# Designing an antibody Fv against a HicA toxin

The target is a bacterial addiction module toxin of the HicA family.

Target sequence: MTRLRLVTYRELRKVAESCGFEWKRRQGSHNSFKNPEGRIIVIPDHGAQVIVRPLLRKILRDMGISVDEYHKILEKL

Starting Fv, numbered sequentially along each chain: VH: EVQLVQSGAEVKKPGESLKISCKGSGYNIDNGRMGWVRQMPGKGLEWMGDIYFPDSFITYSEKFKVQVTISADKSISTAYLQWSSLKASDTAMYYCARFPRFYPSDDDYDREYWGQGTLVTVSS VL: DIVMTQTPLSLSVTPGQPASISCRSSQSVEKYILFNGLHWYLQKPGQSPQLLIYKISNRASGVPDRFSGSGSGTDFTLKISRVEAEDVGVYYCSQALPGSRTFGQGTKVEIK

Here is the predicted structure of the unmutated complex.
Amino acid sequence: MTRLRLVTYRELRKVAESCGFEWKRRQGSHNSFKNPEGRIIVIPDHGAQVIVRPLLRKILRDMGISVDEYHKILEKL
Amino acid sequence: EVQLVQSGAEVKKPGESLKISCKGSGYNIDNGRMGWVRQMPGKGLEWMGDIYFPDSFITYSEKFKVQVTISADKSISTAYLQWSSLKASDTAMYYCARFPRFYPSDDDYDREYWGQGTLVTVSS
Amino acid sequence: DIVMTQTPLSLSVTPGQPASISCRSSQSVEKYILFNGLHWYLQKPGQSPQLLIYKISNRASGVPDRFSGSGSGTDFTLKISRVEAEDVGVYYCSQALPGSRTFGQGTKVEIK
Repeated sequence: MTRLRLVTYRELRKVAESCGFEWKRRQGSHNSFKNPEGRIIVIPDHGAQVIVRPLLRKILRDMGISVDEYHKILEKL
Repeated sequence: EVQLVQSGAEVKKPGESLKISCKGSGYNIDNGRMGWVRQMPGKGLEWMGDIYFPDSFITYSEKFKVQVTISADKSISTAYLQWSSLKASDTAMYYCARFPRFYPSDDDYDREYWGQGTLVTVSS
Repeated sequence: DIVMTQTPLSLSVTPGQPASISCRSSQSVEKYILFNGLHWYLQKPGQSPQLLIYKISNRASGVPDRFSGSGSGTDFTLKISRVEAEDVGVYYCSQALPGSRTFGQGTKVEIK
């Protein structure tokens, strides 16, 4: 059973950056990032509000990382 | 027992199309990348690109990205490398390999496998 | 692209003697917080490449402990403490970061 730790935009941005994602642009609250593979992710910035579980799962999938890898990255930040 | 089995050797003429295959047997390849590596006669190894099976995301080497097409059929655990128009300079050995995903856990390196190679000869 | 430069390109070794192969990358391969992508491969004559060392110093399954890897940043070394006849082939260092996988030119190891 996988327990997905929920995080804010700021925290998920740090995870994305540690995986090589670079910020590209913002439209409203939506922040676009691209990594060297050409993967694109969009992370909403709602300040202290955590990113809801279904969206967080989608973003992790788009990054190409598992929940376990995500948790390991979080432990090192 | 895990194997990557590649399609047989090919002899082709310039301008012809070609699609070679790499089939995994003895395991489910769903958590890895199936990559293609070229080795020209007497030369070293060149990564051409790979496909990440969970979402079919394809990453190409910049050198090869307009020269070949990588694809997969997950229902039969098979990856493909395809040329629309072969050149004599495409003469090489082509290996498939199952690589760990990027951002890997250490466990993933125990599951790197290589196919036997497919020799492609392109001559006029 | 990250260029991987191996030295020497050819090495002739008396059986039982040590061998050392250097690999230099054009950029750091330790770029991301939890991951590094420096690996070593052996391609024996007539065979497919096989993973020998992953993440600088970890031996792949079944690889004898006479093989060791070391290094950091841009400079890496593969050592064979006692070369045996079965170690003949071409050794490649490789980087594998997101969007990029490149190999060194290869080092051919022969027995004299």

All structures and outcomes here are computed predictions, plausible but untested by experiment.

## Trial 1: Heavy-chain Arg101

Heavy-chain p.Arg101Glu, in CDR-H3, is predicted to weaken binding. Arg101 forms a salt bridge with target Glu69, and with glutamate there the complex cannot be modelled reliably. Repulsion between the acids is a likely cause, and the arginine stays.

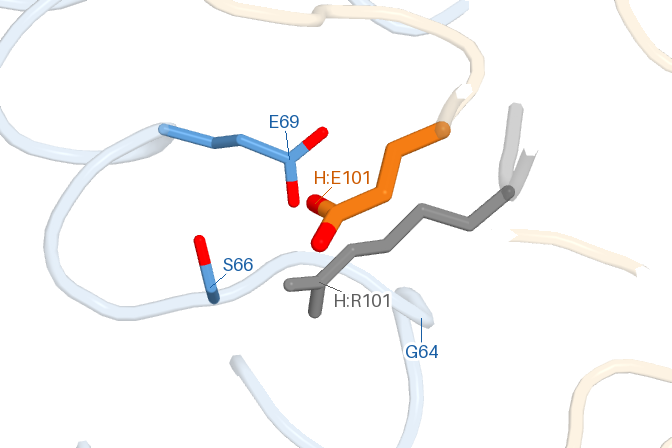
Heavy-chain p.Arg101Glu, with the old side chain gray, the new one orange, and target Gly64, Ser66 and Glu69 blue. These views use one predicted model apiece and draw its polar contacts as dashes; some don't hold up in repeat predictions, and the text doesn't count them.

## Trial 2: Heavy-chain Asp55

In CDR-H2, heavy-chain p.Asp55Tyr is predicted to weaken binding and is dropped. Asp55 pairs its negative charge with target Arg39. A bulky, neutral tyrosine cannot make that salt bridge, which may be why no dependable binding arrangement emerges.

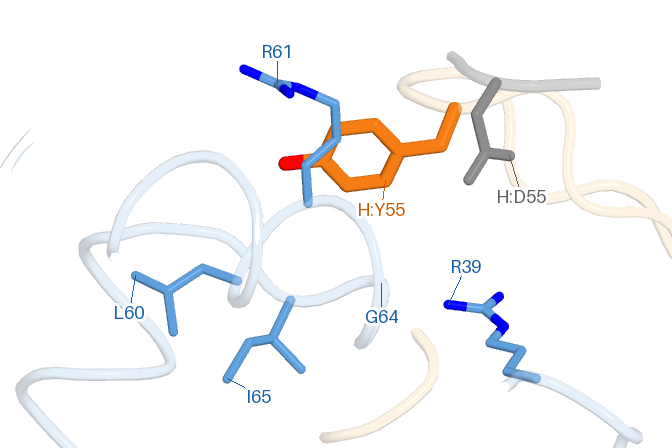
Heavy-chain p.Asp55Tyr with target Arg39, Arg61 and Gly64.

## Trial 3: Heavy-chain Pro104, Ser105 and Tyr109

Heavy-chain p.Pro104Leu/p.Ser105Thr/p.Tyr109Asn, all in CDR-H3, is predicted to strengthen binding. This design becomes the parent sequence, the running best on which further changes are made.

The old proline and serine only graze the target. Leu104 lies against target Glu69, Lys72 and Lys76, helix residues whose long side chains offer nonpolar surface, while Thr105 hydrogen-bonds to Lys72. Position 109 makes no lasting contact before or after.

The Fv also shifts: heavy-chain Arg101 trades target Glu69 for Glu37, coming near the like-charged Arg39, and heavy-chain Phe102 meets target Ile65. No single change can take the credit.

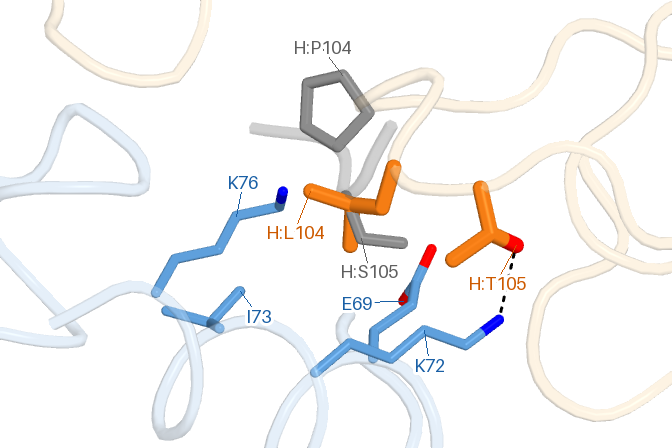
Heavy-chain p.Pro104Leu/p.Ser105Thr with target Glu69, Lys72, Ile73 and Lys76, the old binder overlaid on the new pose.

## Trial 4: Heavy-chain Pro54

With heavy-chain p.Pro54Ile in CDR-H2, binding is predicted to strengthen, and the change joins the parent sequence. Proline has no consistent partner, whereas isoleucine rests on target loop residues Gly64 and Ser66, and its backbone hydrogen-bonds to target Arg61. Replacing proline frees a backbone NH, which may help alongside the packing.

In CDR-H1, heavy-chain Asn31 and Gly32 gain hydrogen bonds to target Asp68 and Glu69, respectively. Heavy-chain Arg33 loses its salt bridge to target Glu37, and heavy-chain Tyr52 its bond to target Gly64.

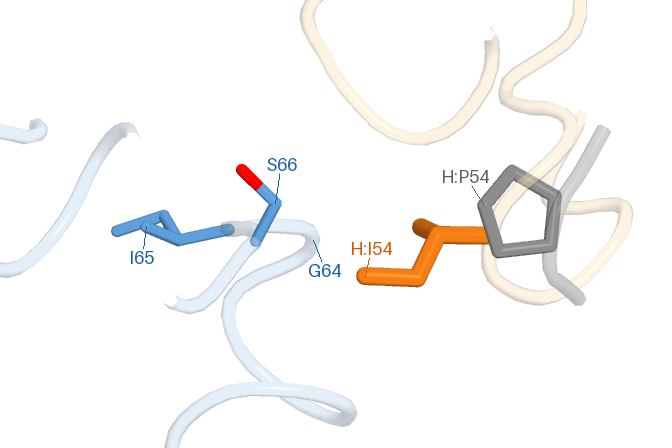
Heavy-chain p.Pro54Ile beside target Gly64, Ile65 and Ser66.

## Trial 5: Heavy-chain Asp55, light-chain Tyr32 and Gly99

Combining heavy-chain p.Asp55Asn with light-chain p.Tyr32Gln/p.Gly99His is predicted to weaken binding, so none is kept. Asn55 hydrogen-bonds to the backbone of target Arg61 but gives up the Arg39 salt bridge. In CDR-L1, Gln32 only brushes target Gly20, where the tyrosine ring rested.

His99 in CDR-L3 gains contact with target Pro36 and Glu37, while light-chain Pro98 loses the former and heavy-chain Arg101 its salt bridge to the latter. Lost charge pairing may contribute, though the changes cannot be separated.

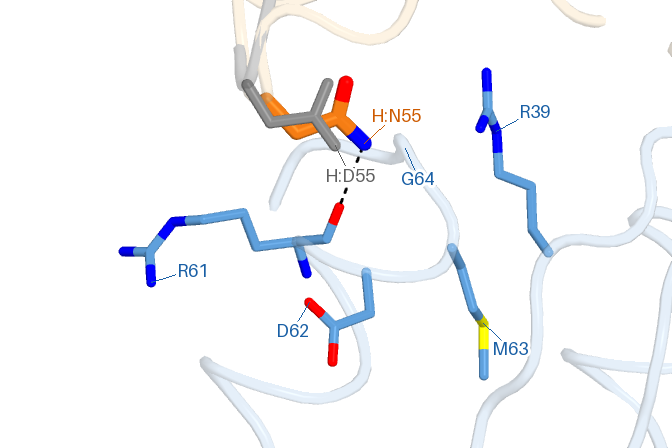
Heavy-chain p.Asp55Asn with target Arg39 and Arg61 through Gly64.

## Trial 6: Heavy-chain Asp30

The CDR-H1 change, heavy-chain p.Asp30Leu, is predicted to weaken binding and is discarded. Asp30 only skims target Ser66 and Glu69, and leucine finds no stable contact. Next door, however, heavy-chain Asn31 loses its hydrogen bonds to target Ser66 and Asp68 and its packing against Glu69. Asp30 may help position its neighbour.

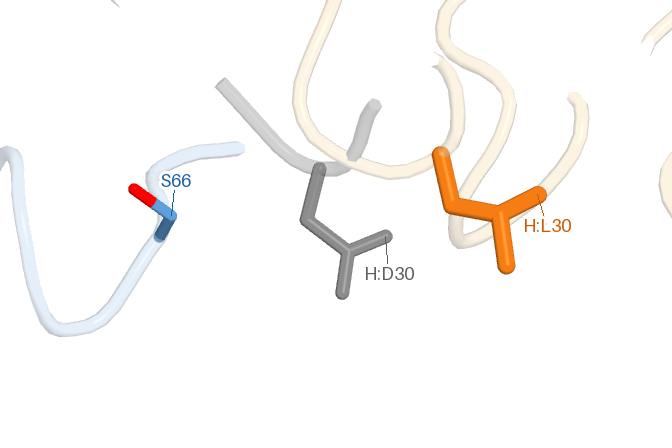
Heavy-chain p.Asp30Leu near target Ser66.

## Trial 7: Heavy-chain Asp55

Heavy-chain p.Asp55Met is predicted to weaken binding greatly. Methionine spreads across target Arg39, Arg61, Asp62 and Gly64, but the salt bridge to Arg39 disappears, as does that between heavy-chain Arg101 and target Glu37. Broader packing seems a poor substitute for charge pairing on this polar patch, and Asp55 remains.

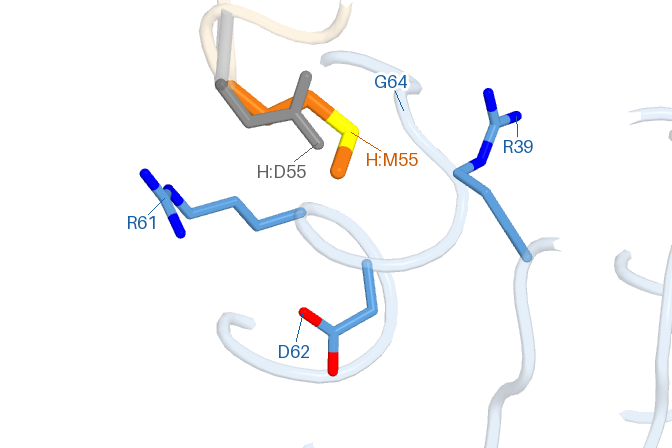
Heavy-chain p.Asp55Met among target Arg39, Arg61, Asp62 and Gly64.

## Trial 8: Heavy-chain Ile54

After heavy-chain p.Ile54Phe, binding is predicted to weaken sharply. The ring leans on target Arg61, losing isoleucine's backbone hydrogen bond there and its fit against Gly64 and Ser66. Phenylalanine is probably too bulky for this spot. New salt bridges elsewhere, including light-chain Lys31 to target Glu22, do not compensate, so Ile54 stays.

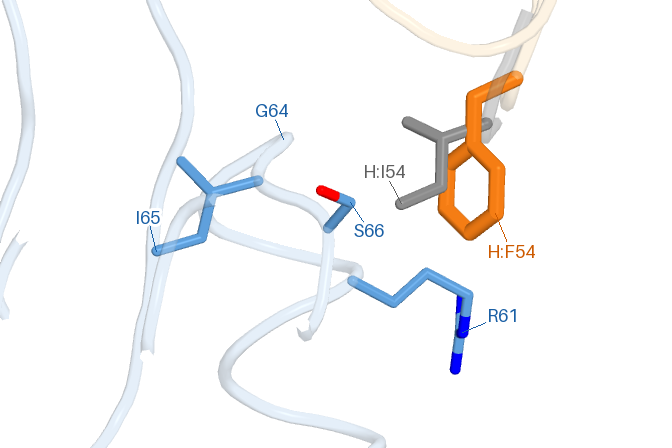
Heavy-chain p.Ile54Phe with target Arg61, Gly64, Ile65 and Ser66.

## Trial 9: Heavy-chain Phe57

Heavy-chain p.Phe57Tyr, in CDR-H2, is predicted to leave binding about the same. Either ring lies against target Glu37 and Arg39. Tyrosine adds a hydrogen bond to the Glu37 backbone, perhaps only repaying the cost of taking its hydroxyl out of water. The parent sequence keeps phenylalanine.

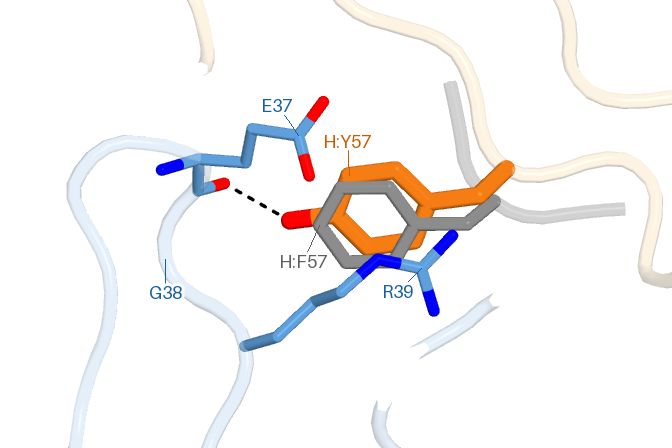
Heavy-chain p.Phe57Tyr beside target Glu37, Gly38 and Arg39.

## Trial 10: Heavy-chain Tyr52

For heavy-chain p.Tyr52Phe, also in CDR-H2, predicted binding is essentially unchanged. Without its hydroxyl, the ring loses a hydrogen bond to target Glu37 and contacts Gly64 and Ile65 instead. Heavy-chain Arg33 forms a salt bridge with Glu37, possibly offsetting the loss, although acidic heavy-chain Asp50 also comes close. Tyr52 is retained.

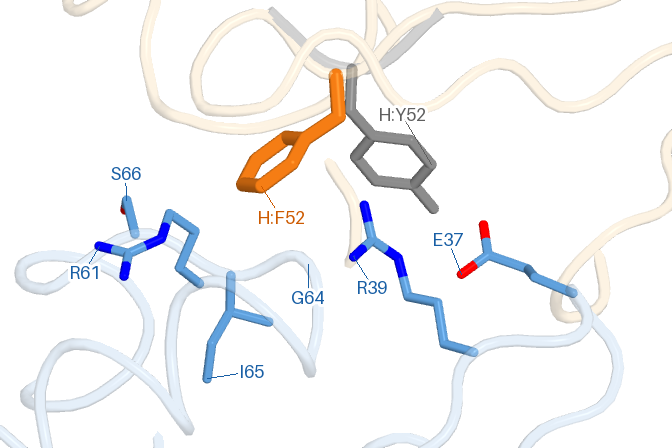
Heavy-chain p.Tyr52Phe with target Glu37, Gly64 and Ile65.

## Trial 11: Heavy-chain Leu104

Heavy-chain p.Leu104Tyr is predicted to weaken binding substantially and is set aside. In the parent sequence, leucine nestles among target Lys72, Ile73 and Lys76, and its backbone hydrogen-bonds to Lys76. Tyrosine still touches the lysines but loses Ile73 and that bond, while heavy-chain Thr105 slips off target Lys72. The larger ring probably fits this helix surface less snugly.

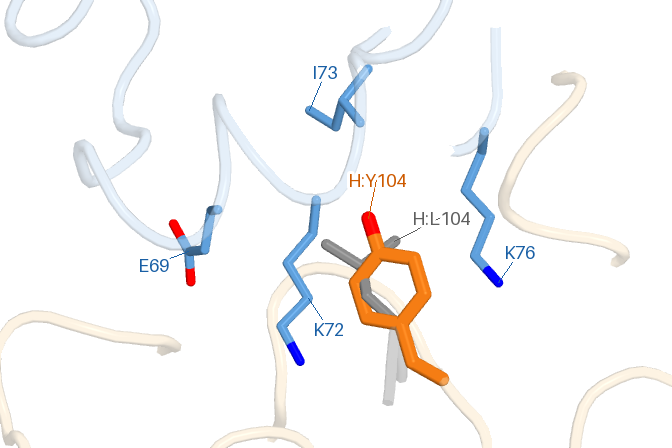
Heavy-chain p.Leu104Tyr with target Glu69, Lys72, Ile73 and Lys76.

## Trial 12: Heavy-chain Thr59

In CDR-H2, heavy-chain p.Thr59Asn is predicted to strengthen binding and is carried forward. Threonine hardly reaches target Glu37, whereas asparagine sits against it and forms a hydrogen bond. Its amide extends farther from the backbone than threonine's hydroxyl, which plausibly brings a donor within range.

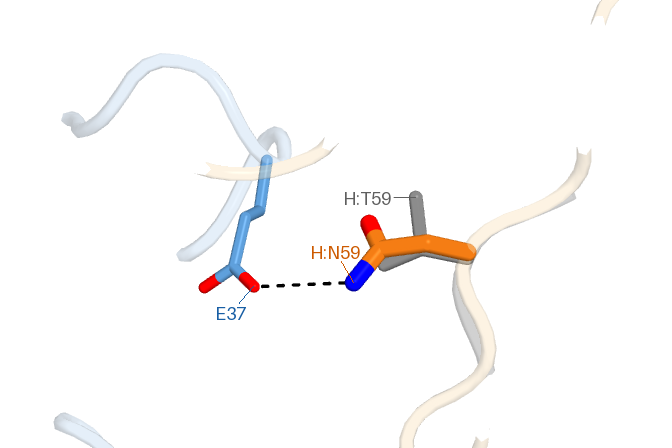
Heavy-chain p.Thr59Asn beside target Glu37.

## Trial 13: Heavy-chain Tyr52, Phe102 and Asn109

Heavy-chain p.Tyr52Phe/p.Phe102Ser/p.Asn109Tyr is predicted to weaken binding greatly, leaving the parent sequence in place. Beforehand, Tyr52 bonds to target Glu37, Phe102 covers hydrophobic target Cys19, Ile65 and Ile73, and Asn109 grazes target Asp68 and Lys72. The variant cannot be placed with confidence.

Since p.Tyr52Phe alone was neutral earlier, a small, polar serine at 102 is a reasonable suspect, but this trial does not isolate it.

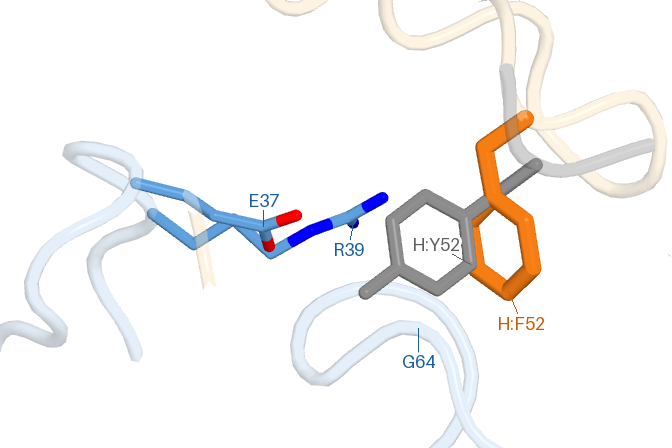
Heavy-chain p.Tyr52Phe with target Glu37, Arg39 and Gly64.

## Trial 14: Light-chain Phe35

With light-chain p.Phe35Arg in CDR-L1, binding is predicted to weaken. Phenylalanine presses against target Cys19, while arginine only skirts Ser18 and Cys19, suggesting that this spot prefers a nonpolar partner. Heavy-chain Asp110 also loses its salt bridge to target Lys72, although heavy-chain Thr105 gains a hydrogen bond there. Phe35 stays.

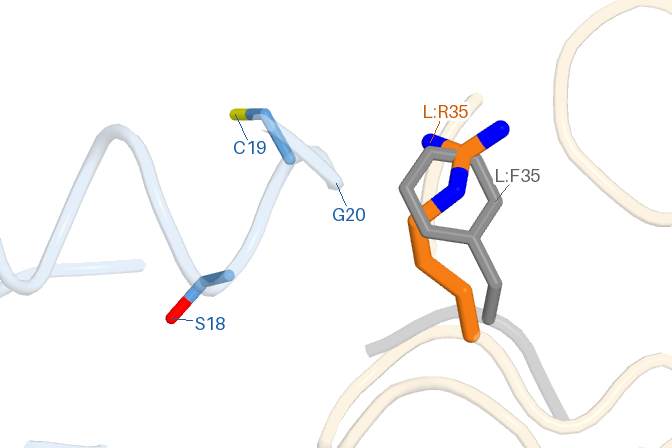
Light-chain p.Phe35Arg near target Ser18, Cys19 and Gly20.

## Trial 15: Heavy-chain Asp55, Phe57 and Thr105

Heavy-chain p.Asp55Ile/p.Phe57Val/p.Thr105His is predicted to weaken binding severely and is not adopted. It removes the acid paired with target Arg39, the ring over Glu37 and Arg39, and the threonine against Lys72. No trustworthy complex results. Losing Asp55 fits the earlier setbacks at that position, though the other changes may also matter.

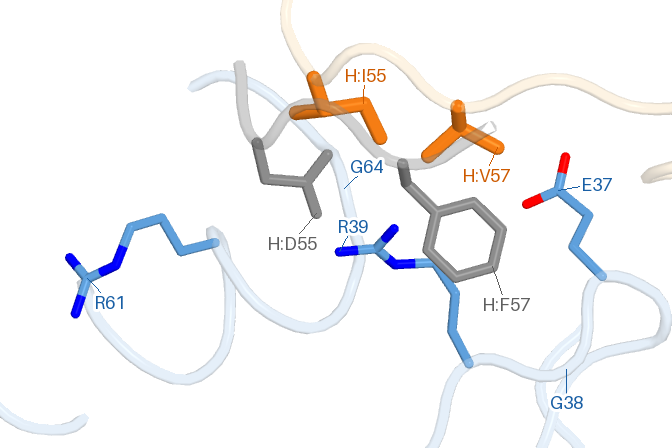
Heavy-chain p.Asp55Ile/p.Phe57Val with target Glu37, Arg39 and Arg61.

## Trial 16: Heavy-chain Asn31 and Phe57, light-chain Pro98

Together, heavy-chain p.Asn31Lys/p.Phe57Ile and light-chain p.Pro98His are predicted to weaken binding greatly and are dropped. In the parent sequence, Asn31 hydrogen-bonds to target Ser66 and Asp68, Phe57 covers target Glu37 and Arg39, and Pro98 in CDR-L3 meets target Pro36. The variant's placement is too uncertain for contacts to explain the result.

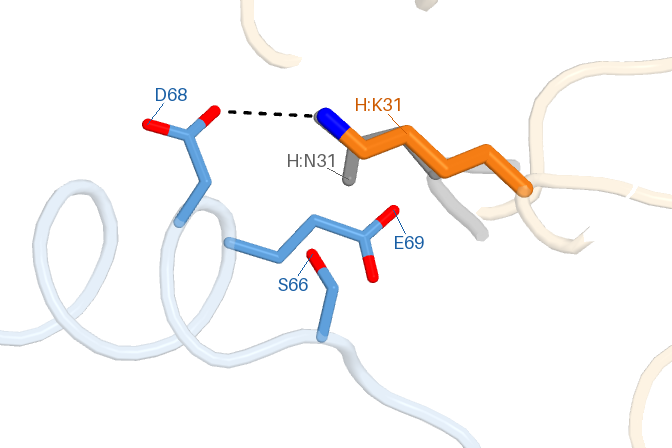
Heavy-chain p.Asn31Lys with target Ser66, Asp68 and Glu69.

## Trial 17: Light-chain Ile33

Light-chain p.Ile33Thr, in CDR-L1, makes no appreciable difference to predicted binding. Both side chains have only glancing contact with target Ser18, so there is probably little to gain or lose from the added polarity. The parent sequence retains isoleucine.

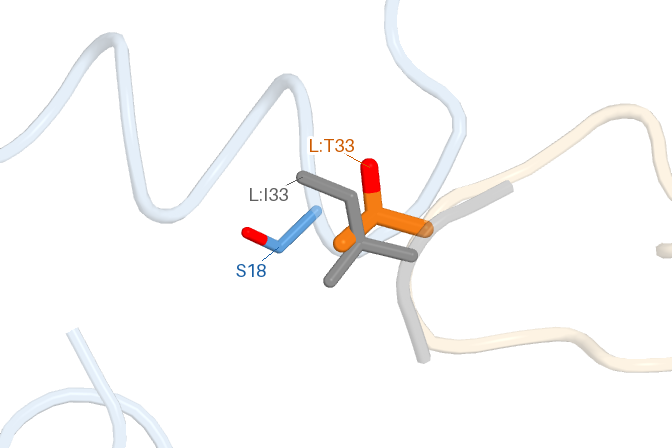
Light-chain p.Ile33Thr near target Ser18.

## Trial 18: Heavy-chain Ile54, Asn59 and Asp108

Heavy-chain p.Ile54Phe/p.Asn59Thr/p.Asp108Pro is predicted to weaken binding sharply and is rejected. Phe54 again rests on target Arg61 without the backbone bond or the contacts with Gly64 and Ser66. Thr59 loses the hydrogen bond to target Glu37, and heavy-chain Gly32 loses its bond to target Glu69.

Earlier single changes favor both Ile54 and Asn59, consistent with this result. Position 108 in CDR-H3 has no persistent contact either way, so its contribution is unclear.

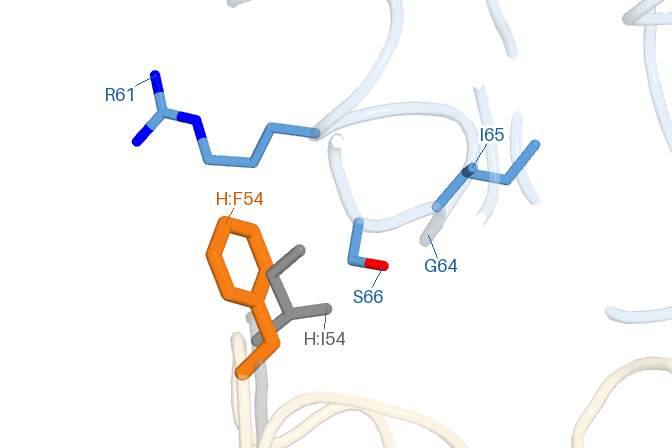
Heavy-chain p.Ile54Phe beside target Arg61, Gly64, Ile65 and Ser66.

## What this target wants from a binder

The best design comes from trial 12. It carries heavy-chain p.Pro54Ile/p.Thr59Asn/p.Pro104Leu/p.Ser105Thr/p.Tyr109Asn with an unchanged light chain, and is predicted to bind far more strongly than the starting Fv.

Final sequence: VH: EVQLVQSGAEVKKPGESLKISCKGSGYNIDNGRMGWVRQMPGKGLEWMGDIYFIDSFINYSEKFKVQVTISADKSISTAYLQWSSLKASDTAMYYCARFPRFYLTDDDNDREYWGQGTLVTVSS VL: DIVMTQTPLSLSVTPGQPASISCRSSQSVEKYILFNGLHWYLQKPGQSPQLLIYKISNRASGVPDRFSGSGSGTDFTLKISRVEAEDVGVYYCSQALPGSRTFGQGTKVEIK

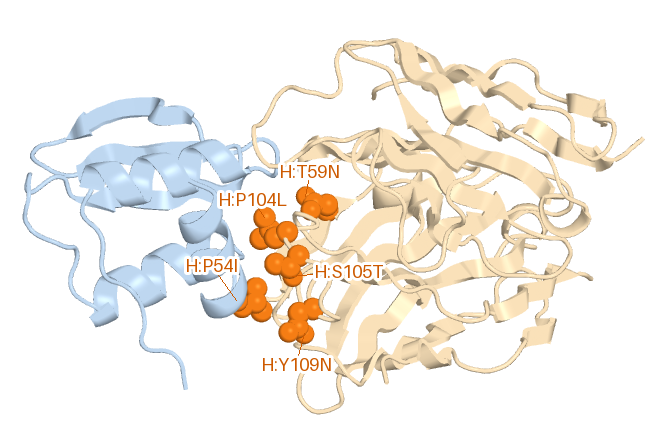
The whole final complex, with the target pale blue, the binder pale orange and side chains that differ from the start as orange spheres.

Around target Glu37 and Arg39, the predictions favor matched polar partners: an acid at heavy-chain 55, asparagine at 59 and arginine at 101. Heavy-chain 52 and 57 each accept phenylalanine or tyrosine. Heavy-chain Asn31, apparently supported by Asp30, supplies hydrogen bonds to target Ser66 and Asp68.

For packing, they favor branched aliphatic side chains, with heavy-chain Ile54 on target Gly64 and Ser66 and heavy-chain Leu104 on the helix around target Ile73. Heavy-chain Phe102 and light-chain Phe35 give target Cys19 nonpolar cover. Heavy-chain Asp107 and Asp110 pair with target Lys72 in the model, though neither is varied here.

The predictions argue against removing the charge at heavy-chain 55, reversing it at 101, placing aromatic rings at 54 or 104, putting leucine at 30, or introducing arginine at light-chain 35. They favor adding contacts where a side chain falls short of the target, while preserving the charge pairing with Arg39 and the close nonpolar fit.